# A nanobody against a flavobacterial GNAT family N-acetyltransferase

The starting design was a nanobody that lay across strands, loops and helical residues of its target, a GNAT family N-acetyltransferase from Flavobacteriia. Every structure and outcome here reflects a computed prediction of the interface, not an experiment.

Target sequence: MKVPTKGTAYADKELNNMYQAYSVPRSKYFVVEFGDQILGGAGIMPLNREAENICELQKMYLHPKARGKGVGSNLLKLCLSFARENNFSLCYLETMPYMLDAQELYRKNGFVYINKPMGDTGHYSCSVWMTKEL

Starting nanobody: QVQLVESGGGLVQPGRSLRLSCAASGYTVSTHYNAWYRQAPGKQRELVASIGKRGRINYADSVKGRFTISRDNGKNTVYLQMNSLKPEDTAVYYCNVRALNYWGQGTQVTVSS

In silico complex, binder last:
């Protein structure tokens, strides 16, 4: 679990919302901070609550100021380590076709494309799906 | 051309054992999350057992202690050893590789006195 180290009232509110969303067992959201600013984050959540040992990488975001400095790779590796430590065997993600830098990051970290979504997380039309065997 | 071929189902009396086999081709079982599911008439398909790349295994509570999932990487085959079978285990059993979204045709297991 990641505890906020600093924040404004706005940053604290967003972090508290993430703590509530990621209060589910075997879930965690990691944030990237620089000073009082949150520059990104990513989370791991069970894909469903049943005993499939499949997780989803969610809400991967990096502010432009944090890009190009290896932060995305480190954040992803932290998420994947958490997933392994919590006995997940497969990690799934959804993304958009235009998010080419993110897709390259995922590929470099062993994610492969698949041709159909794995769960109905679909409150919107992501059309790129990837998985990584853990 | 992924293919999954289940075998080993049949009619058995309660308390007996069966071993299901899932012969896989078109991918390597040792590098993927593989699972057995079952579906009884009128019920939703449910997970029975799974085995991941690093050997992590999970079982549904209803089969823990009775069923064992394993694999033989040399034969590219996933197994489900089913001991102490009960009438409630009656179902069509399917093997699956979740990331590739492939399912076998299923094998019927019927446990009846």
């Amino acid at each position: 679990m990641k505890v906020p180290t600093k924040g404004t009232a706005y940053a604290d509110k967003e972090l508290n919302n993430m703590y509530q969303a990621y209060s589910v067992p075997r879930s965690k959201y990691f944030v990237v901070e620089f000073g009082d600013q949150i520059l990104g984050g990513a989370g791991i959540m069970p894909l469903n609550r049943e005993a499939e040992n499949i997780c989803e990488l969610q809400k991967m975001y990096l502010h432009p100021k944090a890009r190009g400095k290896g932060v995305g790779s480190n954040l992803l590796k932290l998420c994947l380590s958490f997933a392994r430590e919590n006995n997940f065997s497969l990690c799934y993600l959804e993304t958009m076709p235009y998010m080419l830098d993110a897709q390259e990051l995922y590929r470099k970290n062993g994610f492969v494309y698949i041709n159909k979504p794995m769960g109905d997380t679909g409150h919107y039309s992501c059309s790129v799906w990837m998985t990584k065997e853990l | 051309q992924v293919q999954l071929v289940e075998s080993g189902g049949g009619l058995v009396q309660p308390g007996r054992s069966l071993r299901l086999s899932c012969a896989a081709s078109g991918y390597t079982v040792s590098t993927h999350y593989n699972a057995w599911y079952r579906q009884a008439p009128g019920k939703q398909r449910e997970l029975v057992a799974s085995i991941g790349k690093r050997g992590r295994i999970n079982y549904a509570d209803s089969v823990k202690g009775r069923f064992t999932i394993s694999r033989d990487n040399g034969k590219n085959t996933v197994y489900l050893q089913m001991n102490s079978l009960k009438p409630e285990d009656t179902a069509v059993y399917y093997c699956n590789v979740r990331a590739l979204n492939y399912w076998g045709q299923g094998t019927q297991v019927t446990v009846s006195s």

Residues are numbered sequentially along each chain, not by an antibody scheme. The target's Glu52 formed a salt bridge with the binder's Arg98 in CDR3 and a hydrogen bond with framework Tyr37, and rested against framework Leu47. CDR1 met the target's strands, while CDR2 reached Asn87 and the end of the chain. Each mutant carried replacements in the binder and was compared with the parent, the best design up to that point.

## CDR2 and its neighbours

The first mutant was G52S+A99R. Gly52 had grazed the target's Ser89, and Ala99 had lightly touched Leu90, Ile114, Thr131 and Glu133. With these replacements, the binder was predicted to bind much worse. No reliable binding arrangement emerged. Both side chains had grown, so crowding at either site was a possible cause.

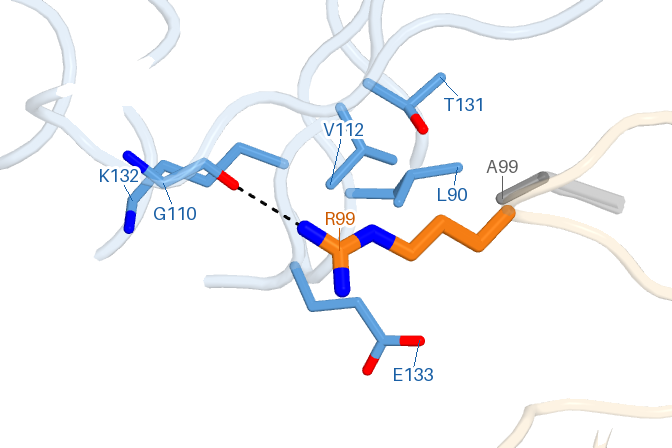
A99R near target Leu90, Thr131 and Glu133, with the old side chain gray, the new one orange and target residues blue. Throughout, dashed lines are the polar contacts of just the one model drawn; the description keeps to bonds found in a majority of the models.

R54F+R56D removed two arginines. Arg54 had rested on the target's Leu134, close to the like charge of Arg84, and Arg56 had lain against Asn87. Given this pair, the binder was expected to bind far less well. It could not be placed with confidence, so any relief of charge repulsion apparently failed to compensate for other losses.

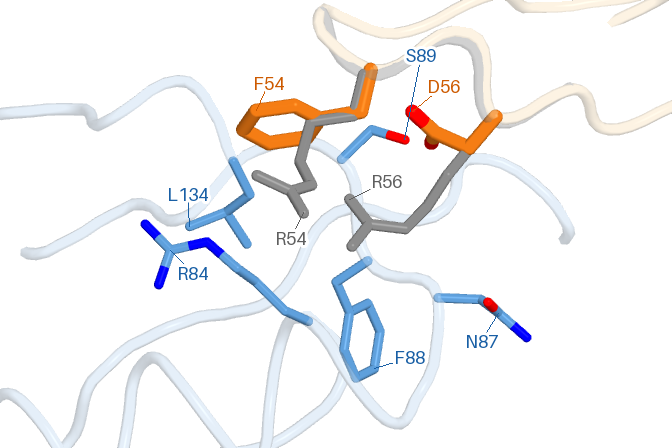
R54F+R56D, overlaid on the parent's pose, near target Arg84, Asn87 and Leu134.

S50D changed a serine that had no consistent contact with the target. After this replacement, predicted affinity was much lower. The complex became uncertain, perhaps because the new carboxylate lay near the target's acidic Glu52.

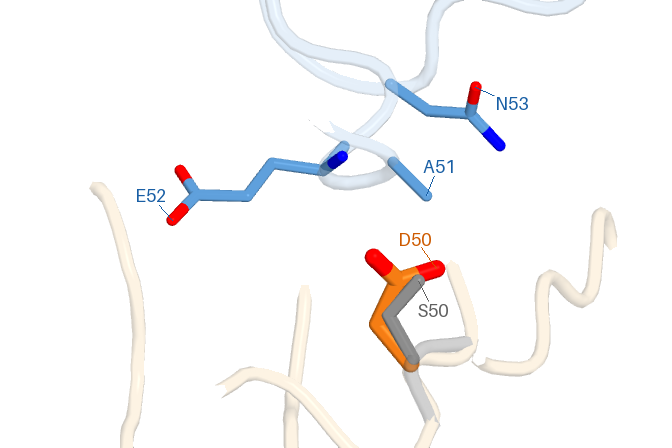
S50D, overlaid on the parent's pose, near target Ala51, Glu52 and Asn53.

R54Y+A99M replaced the arginine on the target's Leu134 and the alanine near Leu90. With both made, modelled binding was far weaker. No dependable pose was found. Methionine may have been too large, or tyrosine a poor substitute for the flexible arginine.

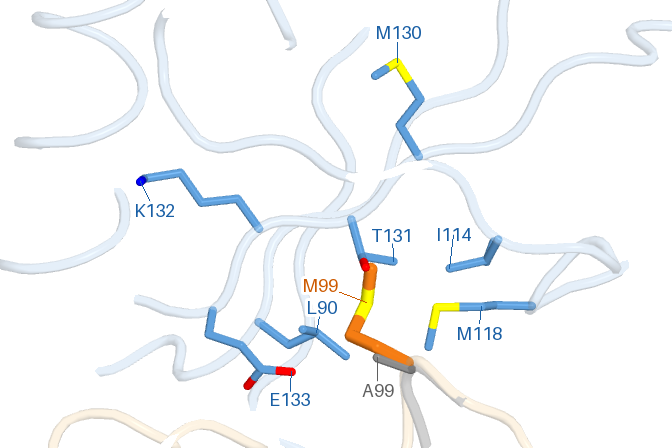
A99M, overlaid on the parent's pose, near target Leu90, Ile114 and Thr131.

Y33D+G52A altered CDR1 as well as the glycine beside the target's Ser89. Tyr33 had packed against Ile54, Ser89 and Leu90, hydrogen-bonded to the backbone of Glu52, and used its own backbone to bond to Glu133. This mutant was expected to bind much worse. Its position on the target was unresolved. Aspartate could hardly reproduce the ring's nonpolar packing, although the alanine may also have contributed.

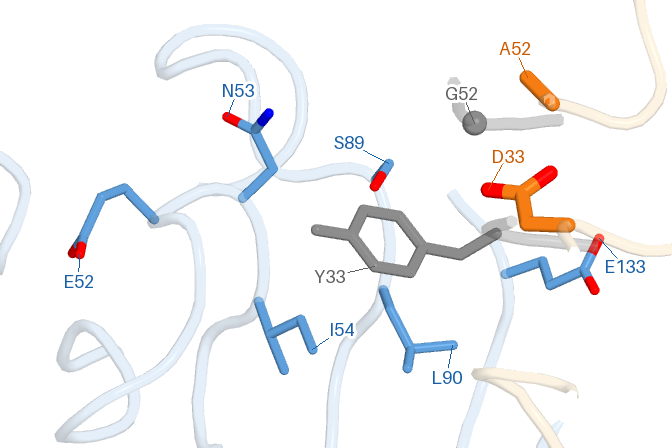
Y33D+G52A near target Glu52, Ile54, Ser89 and Leu90.

R54K kept the positive charge beside the target's Arg84 and Leu134. After this single replacement, computed affinity was lower. The pose was again uncertain, suggesting that arginine's shape or hydrogen-bonding capacity mattered beyond its charge.

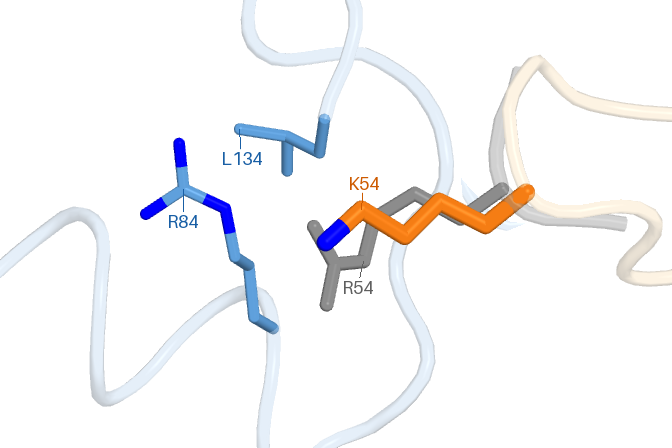
R54K near target Arg84 and Leu134.

H32R+A99Q changed two residues at the target's Glu133, which His32 had packed against and Ala99 had only brushed. With these replacements, predicted binding fell sharply. No credible pose remained, despite the prospect of an arginine–glutamate pair. Every enlargement of Ala99 had now fared badly, hinting at limited room, but each had come with another replacement.

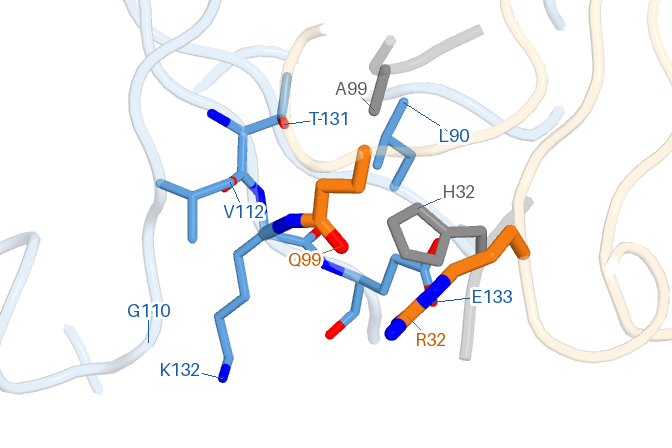
H32R+A99Q near target Leu90, Thr131 and Glu133.

## Contacts with the target's loops

R56F+N58S replaced the arginine on the target's Asn87 and an asparagine that had touched Asn53 and hydrogen-bonded to the backbone of Ala51. Given these changes, the binder was expected to bind better, and it became the parent. Phe56 still lay against Asn87, and Ser58 kept the Ala51 bond while giving up Asn53. The binder's Arg54 also gained a hydrogen bond to the backbone of the target's Phe88. Removing a positive charge may have helped, but the two replacements were not separated.

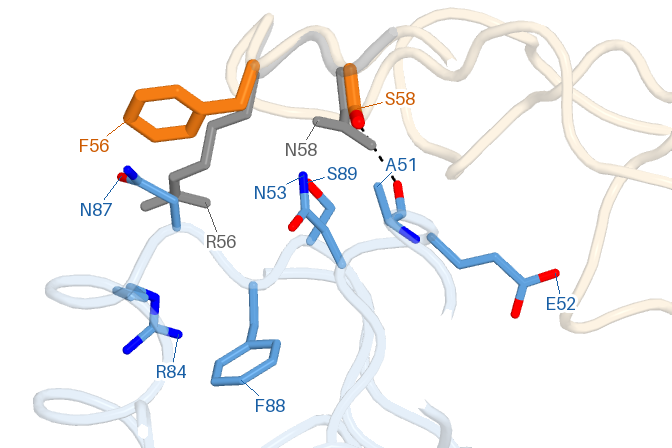
R56F+N58S near target Ala51, Asn53, Asn87 and Phe88.

N101Q lengthened a CDR3 side chain that had just reached the target's Lys116. After this replacement, predicted affinity was higher, and the mutant was carried forward. Gln101 packed against Ile114 and Lys116 and hydrogen-bonded to the backbones of Asn115 and Lys116. One extra methylene probably brought the amide within reach of this loop.

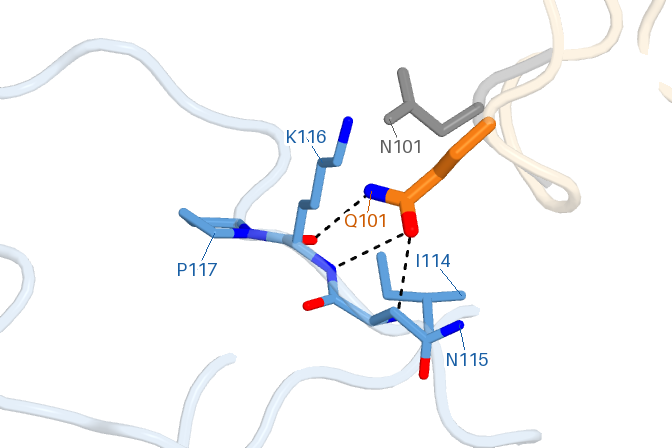
N101Q near target Ile114, Asn115 and Lys116.

H32Y+F56I changed the residues resting on the target's Glu133 and Asn87, respectively. With both made, the binder was predicted to bind better, giving a new parent. Tyr32 and Ile56 kept the same partners as their predecessors, so the contacts did not explain the gain.

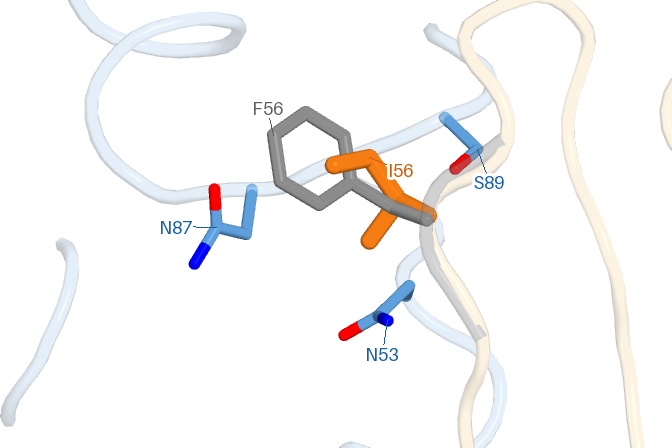
F56I near target Asn53, Asn87 and Ser89.

Y32H+I56R restored the starting residues at those same contacts with Glu133 and Asn87. Given this pair, the binder was expected to bind far worse. His32 added a hydrogen bond to Glu133 and Arg56 one to the backbone of Asn87, but Arg56 also approached the target's Arg26. In CDR3, Arg98 lost its packing on the target's Met118, and Gln101 lost its contacts with Ile114 and Asn115. Repulsion may have shifted the binder, costing more than the new hydrogen bonds supplied.

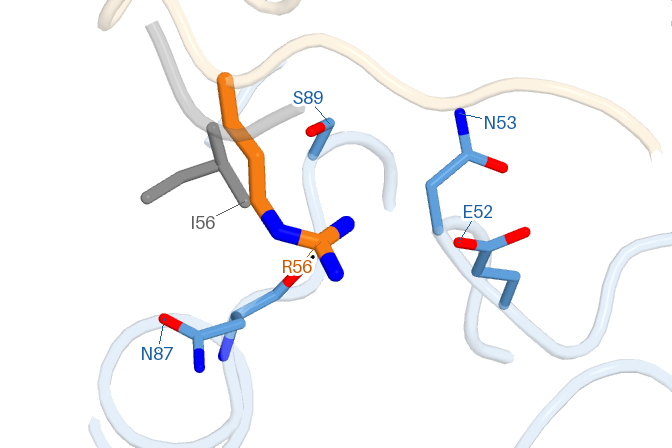
I56R near target Asn53, Asn87 and Ser89.

## Around the target's Glu52 and Glu133

Y33P+S50D replaced the tyrosine spanning the target's Glu52, Ile54, Ser89 and Leu90, along with a serine that now grazed Ala51 and Glu52. Afterwards, computed affinity was much lower. No trustworthy pose emerged. Proline lacks both the aromatic ring and a backbone NH, but S50D had already been damaging alone, so proline's share was unclear.

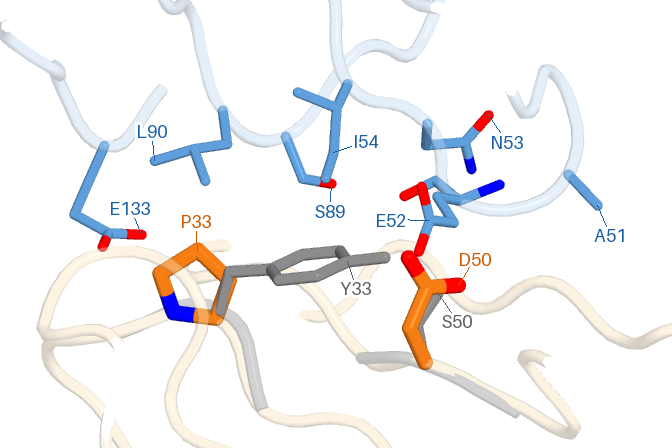
Y33P+S50D, overlaid on the parent's pose, near target Ala51, Glu52, Ile54 and Leu90.

Y33W put a larger aromatic side chain into the same tyrosine site. With this replacement, the binder was predicted to bind much worse. Trp33 kept the packing on the target's Ile54 and the backbone bond to Glu133, but lost Glu52, Ser89 and Leu90. The site seemed to need tyrosine's shape and hydroxyl, not merely an aromatic ring.

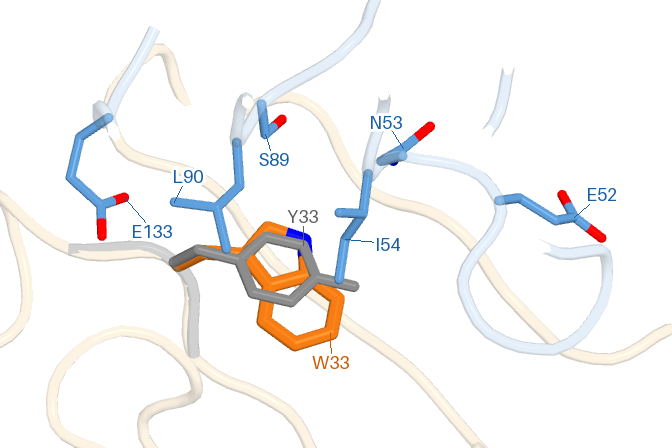
Y33W near target Glu52, Ile54, Ser89 and Leu90.

G52Y+K53V changed the glycine beside the target's Ser89 and a lysine lying against Glu133. This mutant was expected to bind far less well. Its placement was uncertain. Tyrosine may have crowded the glycine's position, while valine removed a charge complementary to Glu133.

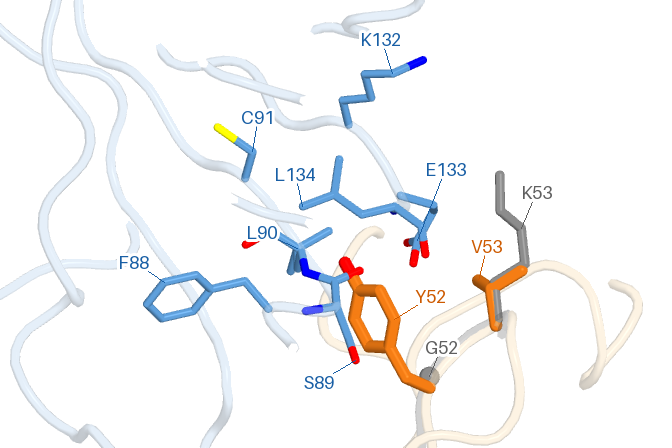
G52Y+K53V, overlaid on the parent's pose, near target Ser89, Leu90 and Glu133.

Y33N put a small amide in place of the ring on the target's Ile54 and Leu90. After this replacement, modelled affinity was far lower. Asn33 retained only the backbone bond to Glu133. The binder's Ala99 gained packing on Leu90, but Arg98 lost Met118 and Gln101 lost its bond to Asn115. As with tryptophan, keeping the backbone bond appeared insufficient without tyrosine's side-chain contacts.

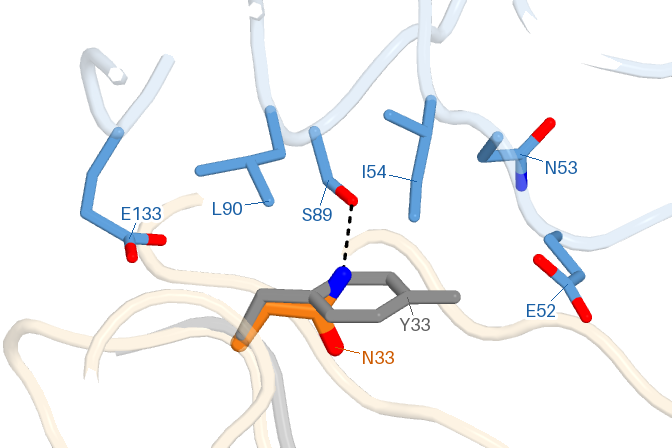
Y33N near target Glu52, Ile54, Leu90 and Glu133.

R98K+Q101Y altered CDR3. Arg98 had paired with the target's Glu52 and packed on Ile54 and Met118, while Gln101 had held the loop from Ile114 to Lys116. With both replacements, predicted binding was much weaker. No convincing complex formed. Lysine kept the charge without the flat guanidinium group, and tyrosine lacked the amide; either loss could have been responsible.

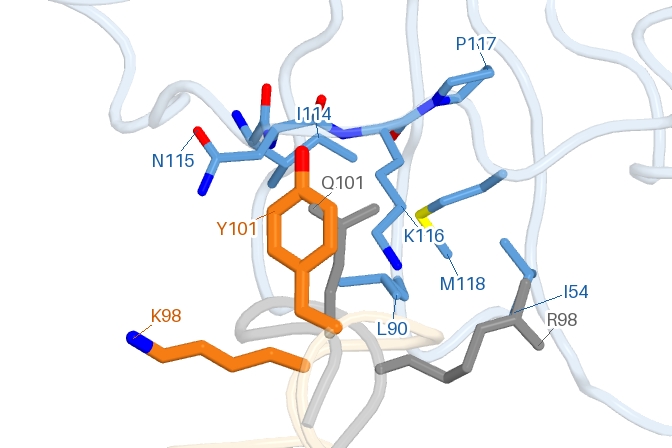
R98K+Q101Y, overlaid on the parent's pose, near target Ile54, Ile114, Lys116 and Met118.

## What the target wants from a binder

The best design was the parent established by H32Y+F56I, which differed from the start by H32Y+R56I+N58S+N101Q. It was predicted to bind far better than the starting nanobody, with a confidently modelled interface.

Final nanobody: QVQLVESGGGLVQPGRSLRLSCAASGYTVSTYYNAWYRQAPGKQRELVASIGKRGIISYADSVKGRFTISRDNGKNTVYLQMNSLKPEDTAVYYCNVRALQYWGQGTQVTVSS

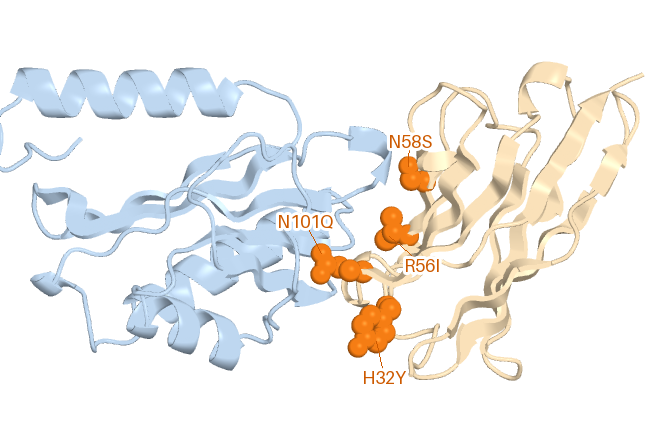
The final complex, with the target pale blue, the binder pale orange and side chains that differ from the start as orange spheres.

The predictions favored a binder that surrounded the target's Glu52 with Tyr33, Tyr37, Leu47 and Arg98, with Tyr33 also covering Ile54, Ser89 and Leu90. Single replacements gave the clearest guidance: tyrosine over tryptophan or asparagine at binder position 33, arginine over lysine at 54, and glutamine over asparagine at 101, where it reached the backbone of the target's Asn115 and Lys116. Paired replacements supported, less directly, Tyr32 against the target's Glu133, a nonpolar residue at 56 against Asn87, and Ser58 bonded to Ala51.

The predictions disfavored aspartate at binder position 50. More tentatively, they argued against a charged residue at 56, replacing Lys53 or Arg98, and enlarging Gly52 or Ala99.